# Reviewing a nanobody interface on a lipocalin-like protein

The chemical problem at this site was to cover a surface made of both strands and loops, where hydrophobic side chains lie among charged ones. A binder had to pack against the former without stranding the latter, while finding partners for exposed backbone groups. The target was a lipocalin-like domain-containing protein from Flavobacteriaceae, possibly represented by just one domain, and the binder was a 124-residue nanobody.

Target sequence: MKKLLLLLTISLTMSCNDSKYAEAIVGEWECVSWIDTASSKEKCNNNAYFSFKKDMTYTSKVGAQETNGIYKIVDGVLYSTPKDKLEIAVEINTLNADTLSFTMSRSGNEEILTLIKKK

Starting nanobody: QVQLQESGGGLVQAGDSLRLSCAASGRTSELYSFGWFRQAPGKEREFVAGINWKRDGIHYADFVKGRFTISRDNVKNTVYLQMNSLKPEDTAVYYCAAVRLGFAVLDEDDYQYWGQGTQVTVSS

A model of the two together, with the target as the first chain:
């Protein structure tokens, strides 16, 4: 009686929506709209740039404020930890292949930032 | 919509301990980050310690050097600052501040809610 040994190799690919966002956010982003919601003032002239790297590090410049740190995306929330500062939780308004948008609090005011990915 | 009230300040001697409390009321379920700040007369307000509402993140300013510990009690909606080995240079008004989940904050001065402050005075 010969026993047939069946070797079953199972490739487990775990895919979640966070992987899609993590891939989409990688790159360089520049301001296309920056609105102070209280005054309706457009602020893109002040320049806002974000650079998200595949190694889960980022840099940013928003006006004169420059920041660098680490990030992760979980359930549509961008968690960023600026160097030597407390982690913050940023709700992503929009993230797709060419657009990133989120809301900031600056001096207690809500500002909506919309960025486009540099080519 | 969120009110923060500090308590526990007072006059102590160098080397003593104090515990500050920050009670949050109102729409507290959306808070994500709390910070303790201090301001001595004639000086800029400075960050002391911060904690995420869900326990995972804690950060201290370099001058703390292990002397202060931040903690929270989510049942009481309260954040604490345990201050040990107090020095005269720790004399300041201490403020509690918070920010809601979902908002980017690029500077500690951009926190959304602030308490009225509690005085800590450390004599030699």
């Amino acid at each position: 009686m010969k026993k047939l040994l069946l070797l079953l190799t199972i490739s487990l690919t775990m895919s979640c929506n966070d992987s899609k966002y993590a891939e989409a956010i990688v790159g360089e982003w520049e301001c296309v709209s920056w609105i102070d919601t209280a005054s309706s003032k457009e602020k893109c002239n002040n320049n806002a740039y974000f650079s998200f790297k595949k190694d889960m590090t980022y840099t940013s410049k928003v006006g004169a404020q420059e920041t660098n740190g680490i990030y992760k995306i979980v359930d549509g929330v961008l968690y960023s930890t600026p160097k030597d500062k407390l982690e913050i939780a940023v709700e992503i308004n929009t993230l797709n292949a060419d657009t990133l948008s989120f809301t900031m609090s600056r001096s207690g005011n809500e500002e909506i930032l919309t960025l486009i990915k540099k080519k | 919509q969120v009110q923060l009230q500090e308590s526990g300040g007072g006059l102590v001697q160098a080397g003593d301990s104090l515990r500050l409390s920050c009670a949050a009321s109102g729409r507290t379920s959306e808070l994500y980050s709390f910070g303790w700040f201090r301001q001595a007369p004639g000086k800029e307000r400075e960050f002391v310690a911060g904690i995420n509402w869900k326990r995972d993140g804690i950060h201290y300013a370099d001058f703390v050097k292990g002397r202060f510990t931040i903690s929270r009690d989510n049942v009481k909606n309260t954040v604490y600052l345990q201050m040990n080995s107090l020095k005269p240079e720790d004399t300041a008004v201490y403020y509690c501040a918070a920010v809601r989940l979902g908002f980017a904050v690029l500077d500690e001065d951009d926190y959304q809610y602030w308490g009225q402050g509690t005085q800590v005075t450390v004599s030699s």

All structures were predicted, and each effect came from comparing modelled interfaces, with nothing measured. Residues are numbered sequentially along each chain, without an antibody numbering scheme. Each mutant was made from and compared with the parent, meaning the best design up to that point.

## Contacts around the target's Ile88 and Ser105

The first mutant had leucine in place of Arg55, phenylalanine in place of Val105 and threonine in place of Asp107. Arg55, in CDR2, had no steady contact. In CDR3, Val105 grazed the target's Ile88 and Ser105, and Asp107 grazed its Gln65 and Lys85. The set was predicted to weaken binding greatly. No reliable pose emerged, and such faint original contacts did not explain the loss.

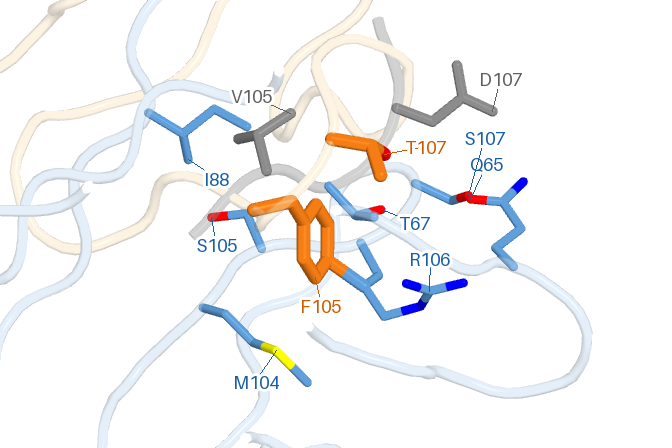
Phenylalanine in place of Val105 and threonine in place of Asp107, with old side chains gray, new ones orange and target residues, including Gln65, Ile88 and Ser105, blue. The close-ups each come from a single predicted structure, whose polar contacts are dashed; only those that persist from model to model count as bonds in the text.

Next came asparagine in place of Tyr32, leucine in place of Ala104 and asparagine in place of Asp110. Tyr32, in CDR1, packed against the target's Tyr79, Ile88 and Ala89 and hydrogen-bonded to Glu87. Ala104 paired its backbone with the target's Thr103 and Ser105 and touched Val90, Phe102 and Met104, while Asp110 lay along the target's Ser105 to Ser107. The modelled interaction got weaker, and its geometry became uncertain. Leucine may have been too large for a position held so close to the target strand.

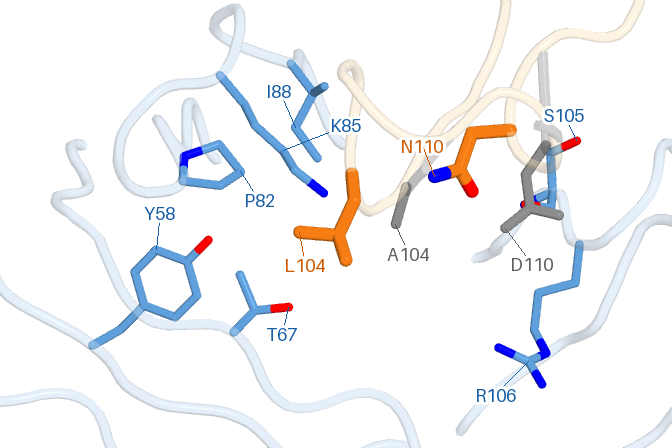
Leucine in place of Ala104 and asparagine in place of Asp110, laid onto the parent's pose with the target's Ile88, Ser105 and Arg106.

Another mutant combined lysine in place of Tyr32, tyrosine in place of Asp107 and arginine in place of Gln112. Besides the contacts just described for Tyr32 and Asp107, this involved the packing of Gln112 on the target's Ser105. It was expected to hurt badly, and could not be placed with confidence. The added positive charge may have suited a site bearing lysine and arginine poorly.

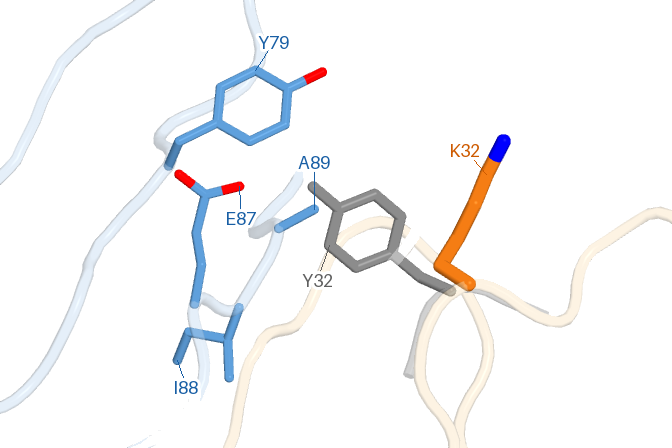
Lysine in place of Tyr32, laid onto the parent's pose with the target's Tyr79, Glu87, Ile88 and Ala89.

## The target's Leu86 loop and Val62

Aspartate in place of Gly50 was tested with tyrosine in place of His59 and valine in place of Leu106. Gly50 brushed the target's Leu86, His59 lay across Asp84 to Leu86 and hydrogen-bonded to the Asp84 backbone, and Leu106 rested on the target's Val62. Predicted binding diminished sharply, leaving no dependable pose. A carboxylate beside Leu86 could have been costly, as could the loss of the histidine's bond.

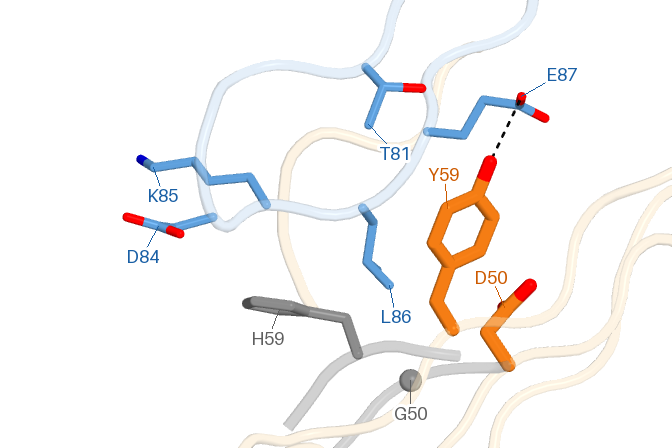
Tyrosine in place of His59 and aspartate in place of Gly50, with the target's Asp84, Lys85 and Leu86.

The following mutant carried serine in place of Asn52, threonine in place of Ile58 and proline in place of Glu108. Asn52 packed on the target's Leu86 and hydrogen-bonded to the Glu87 backbone, whereas Ile58 and Glu108 only skimmed Leu86 and Lys85, respectively. The modelled interaction got much weaker, with no settled arrangement. Serine may have fallen short of the backbone, or proline may have distorted CDR3.

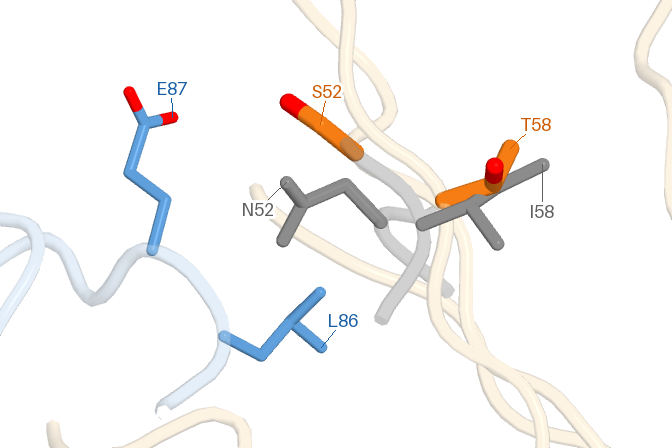
Serine in place of Asn52 and threonine in place of Ile58, with the target's Leu86 and Glu87.

Glutamine in place of Gly50 and tyrosine in place of Leu106 again altered the positions facing the target's Leu86 and Val62. The pair was predicted to diminish binding severely. Its placement was unresolved, though both substitutions added bulk that may not have fitted.

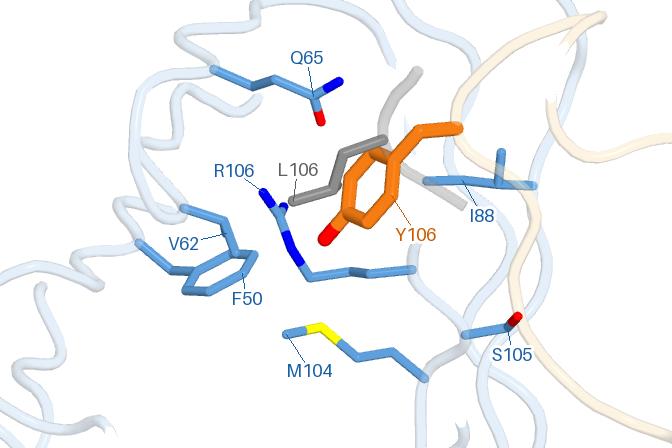
Tyrosine in place of Leu106, with the target's Val62, Gln65 and Met104.

Arginine in place of Ile51 came with serine in place of Gly57 and threonine in place of Leu101. Ile51 and Gly57 lay at the fringe of the target's Leu86, and Leu101 packed on its Ala89. A large weakening of binding was predicted, without a trustworthy pose. Threonine offered less hydrophobic surface, and arginine might have disturbed the fold beneath CDR2.

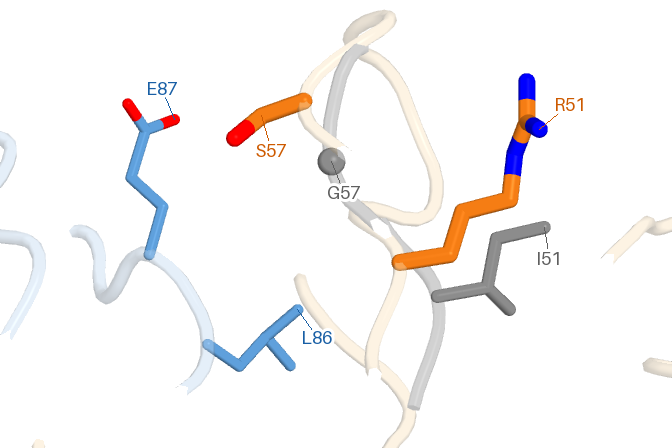
Serine in place of Gly57 and arginine in place of Ile51, with the target's Leu86 and Glu87.

## The strands facing CDR3

One mutant paired aspartate in place of Gly102 with isoleucine in place of Leu106. Gly102 made backbone hydrogen bonds with the target's Ala89 and Glu91, and Leu106 touched its Val62. These substitutions were expected to hurt considerably. No clear binding mode remained. Aspartate may have strained the backbone pairing or repelled Glu91, although isoleucine could also have contributed.

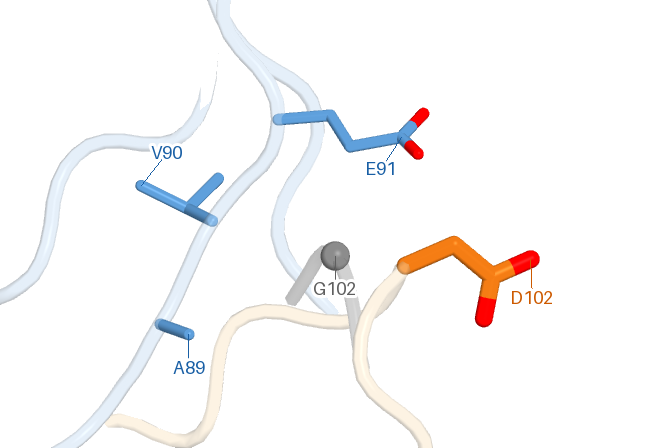
Aspartate in place of Gly102, with the target's Ala89, Val90 and Glu91.

Alanine in place of Tyr32 and leucine in place of Phe103 removed two aromatic rings. Tyr32 had covered the target's Tyr79, Ile88 and Ala89. Phe103 had packed on the target's Thr103, Ser105 and Glu110, with a backbone bond to Ala89. The modelled interaction got weaker. Ala32 made no lasting contact, and Leu103 lay against the target's Ile88 instead, suggesting that the binder had shifted.

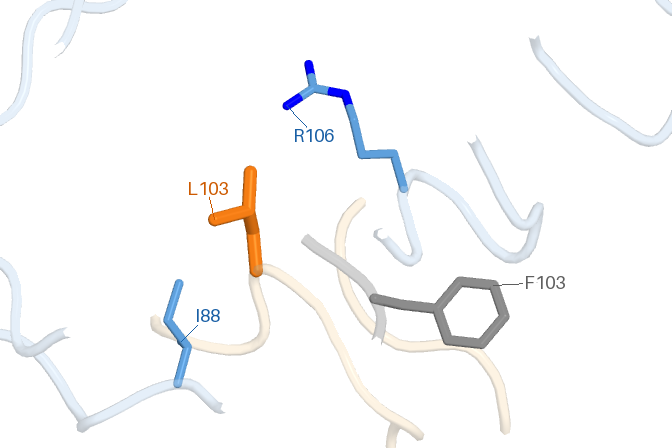
Leucine in place of Phe103, with the parent laid onto the new pose and the target's Ile88 and Arg106 drawn.

The next mutant had asparagine in place of Tyr32, arginine in place of Val99 and glycine in place of Ala104. Tyr32 held the target's Tyr79 and Glu87 to Ala89, Val99 had no regular partner, and Ala104 sat against the target's Val90, Phe102 and Met104. The combination was predicted to strengthen binding and became the parent.

Asn32 hydrogen-bonded to the backbone of the target's Glu87 and Ala89, while Arg99 found no steady contact. Gly104 gave up the packing but kept the backbone pairing with the target's Thr103 and Ser105, and Leu106 now reached Met104. Asp110 exchanged its backbone bond to the target's Ser105 for a side-chain one and gained a bond to Gly108, while Gln112 lost its packing. Glycine perhaps let the loop settle closer. Asn32 had also appeared in a weaker mutant, so no substitution could take sole credit.

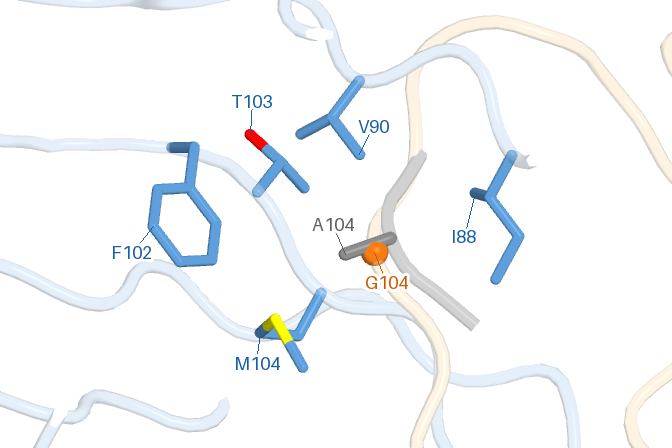
Glycine in place of Ala104, with the target's Val90, Phe102, Thr103 and Met104.

Isoleucine in place of Leu101 and tyrosine in place of Val105 followed. In this parent, Leu101 only just reached the target's Ala89, and Val105 packed on its Ile88. The pair was predicted to boost binding greatly, and both were carried forward. Ile101 packed on Ala89 and Tyr105 spanned the target's Ile88 and Ser105, although Asp110 lost its newly gained bonds. Fuller coverage of the strands was a plausible reason. The similar phenylalanine at position 105 had fared poorly, but with different companions and in a different parent.

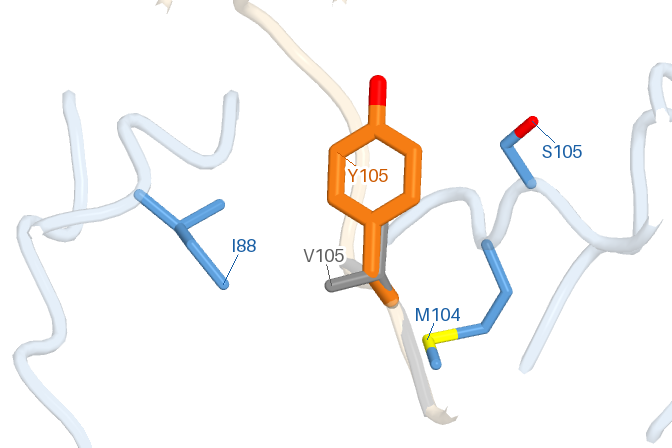
Tyrosine in place of Val105, with the target's Ile88, Met104 and Ser105.

## The target's Met104 and Glu87

Leucine in place of Arg55 was combined with tyrosine in place of Phe103 and aspartate in place of Leu106. Arg55 now packed on the target's Tyr79 and formed a salt bridge with Glu87, despite nearby Lys72. Phe103 covered the target's Thr103 to Ser105 and Glu110. Leu106 nestled against its Trp34, Val62 and Met104, with a backbone bond to Gln65. The modelled interaction got far weaker, and no credible pose was found. Losing the salt bridge and putting a charge into a hydrophobic patch were both likely costs.

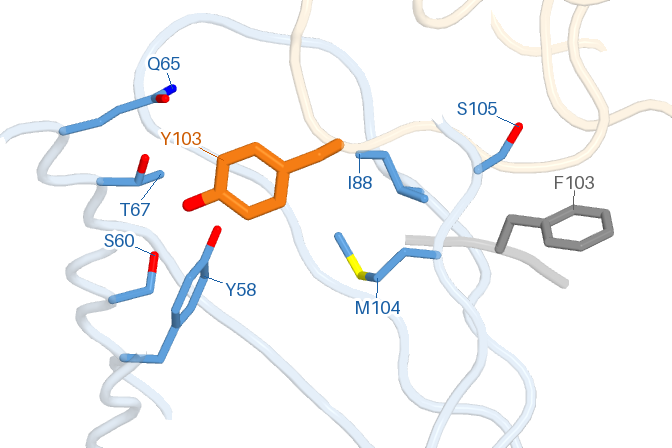
Tyrosine in place of Phe103, laid onto the parent's pose with the target's Ile88, Met104 and Ser105.

Serine in place of Asn52 and arginine in place of Gly104 changed two residues that bonded to target backbone, the former at Glu87 and the latter at Thr103 and Ser105. This mutant was expected to hurt greatly, and its pose was indeterminate. Like leucine earlier, arginine probably lacked room at position 104, though Ser52 was also a suspect.

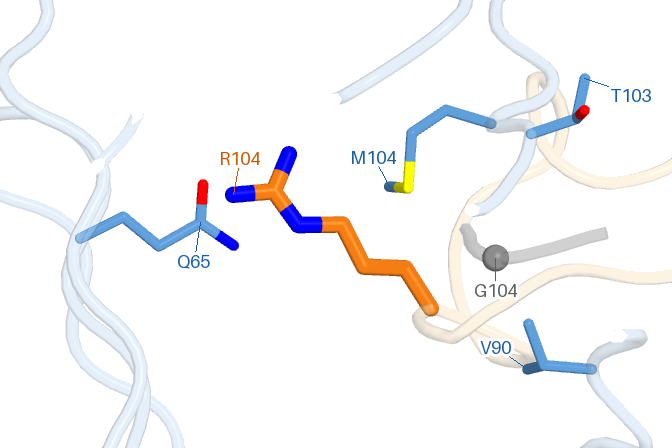
Arginine in place of Gly104, laid onto the parent's pose with the target's Val90, Thr103 and Met104.

Threonine in place of Gly57, at the edge of the target's Leu86, accompanied tyrosine in place of Phe103 and aspartate in place of Leu106, both of which had touched its Met104. Predicted binding weakened steeply, with no convincing placement. Arg55 was intact here, which pointed toward the shared CDR3 substitutions without separating them or clearing Thr57.

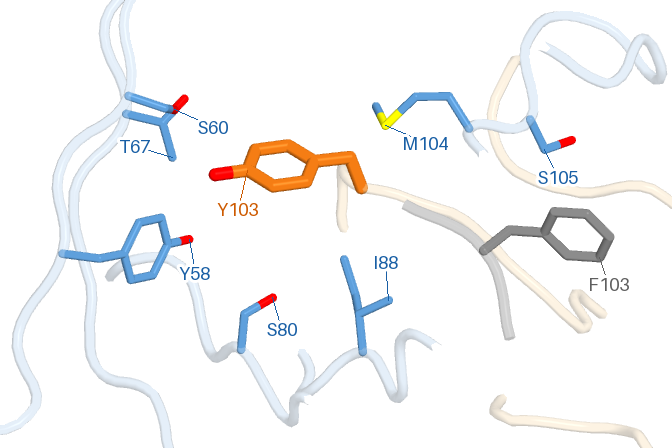
Tyrosine in place of Phe103, laid onto the parent's pose with the target's Tyr58, Met104 and Ser105.

Another mutant held glutamate in place of Asn52, glutamate in place of Arg100 and histidine in place of Tyr105. Asn52 bonded to the target's Glu87 backbone, Arg100 grazed its Glu110, and Tyr105 covered its Ile88 and Ser105. The set was predicted to diminish binding drastically and gave no firm pose. Each new glutamate may have faced an acidic target residue, and histidine offered a smaller, more polar ring.

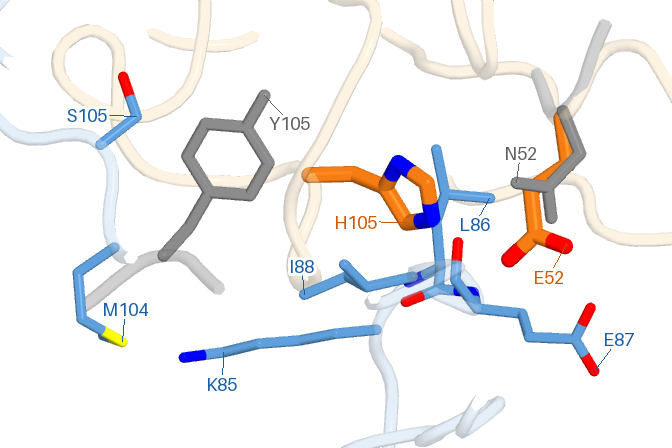
Histidine in place of Tyr105 and glutamate in place of Asn52, laid onto the parent's pose with the target's Leu86, Glu87, Ile88 and Ser105.

Leucine in place of Phe34 was tried with leucine in place of Arg55 and lysine in place of Tyr105. Phe34 lightly touched the target's Leu86, Arg55 paired with its Glu87, and Tyr105 lay over its Ile88. The modelled interaction became much weaker, and the binder's position was left in doubt. Removing the salt bridge and aromatic packing together was a likely cause.

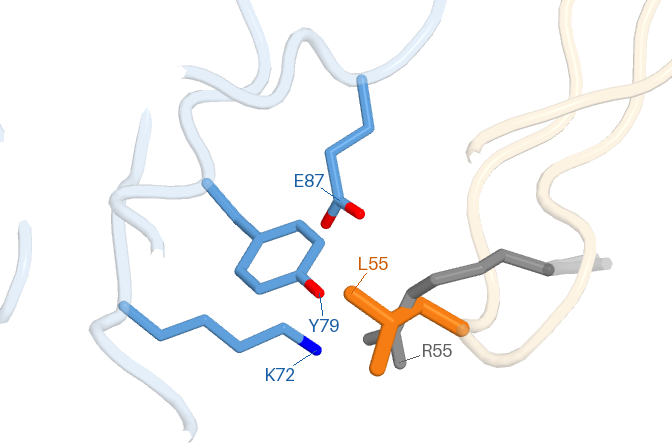
Leucine in place of Arg55, with the target's Lys72, Tyr79 and Glu87.

## What the target asks of a binder

The best design overall carried Asn32, Arg99, Ile101, Gly104 and Tyr105. It was predicted to bind far more strongly than the starting nanobody, though its modelled interface was only moderately confident.

Final nanobody: QVQLQESGGGLVQAGDSLRLSCAASGRTSELNSFGWFRQAPGKEREFVAGINWKRDGIHYADFVKGRFTISRDNVKNTVYLQMNSLKPEDTAVYYCAARRIGFGYLDEDDYQYWGQGTQVTVSS

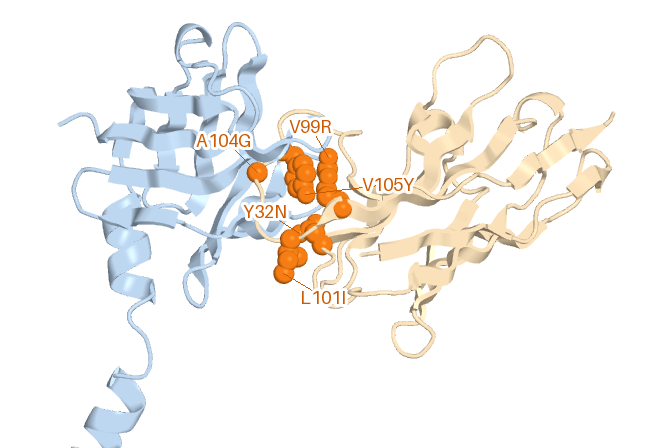
The whole final complex, with the target pale blue, the binder pale orange and side chains that differ from the start as orange spheres.

The predictions favored a CDR3 that paired its backbone with the target's strands, through Gly102 at Ala89 and Glu91 and through Gly104 at Thr103 and Ser105. Around these glycines they favored hydrophobic or aromatic side chains: Ile101 on the target's Ala89, Phe103 along Thr103 to Ser105, Tyr105 over Ile88, and Leu106 against Trp34, Val62 and Met104. In CDR1 and CDR2, they favored polar partners for the target's backbone in Asn32, Asn52 and His59, with Arg55 opposite its Glu87.

They disfavored bulk at binder positions 50 and 104, charge at 102, 105 and 106, acids near the target's glutamates, and replacement of Asn52, Arg55, Phe103 or Leu106. Because every mutant carried several substitutions, these preferences remain inferences from combinations.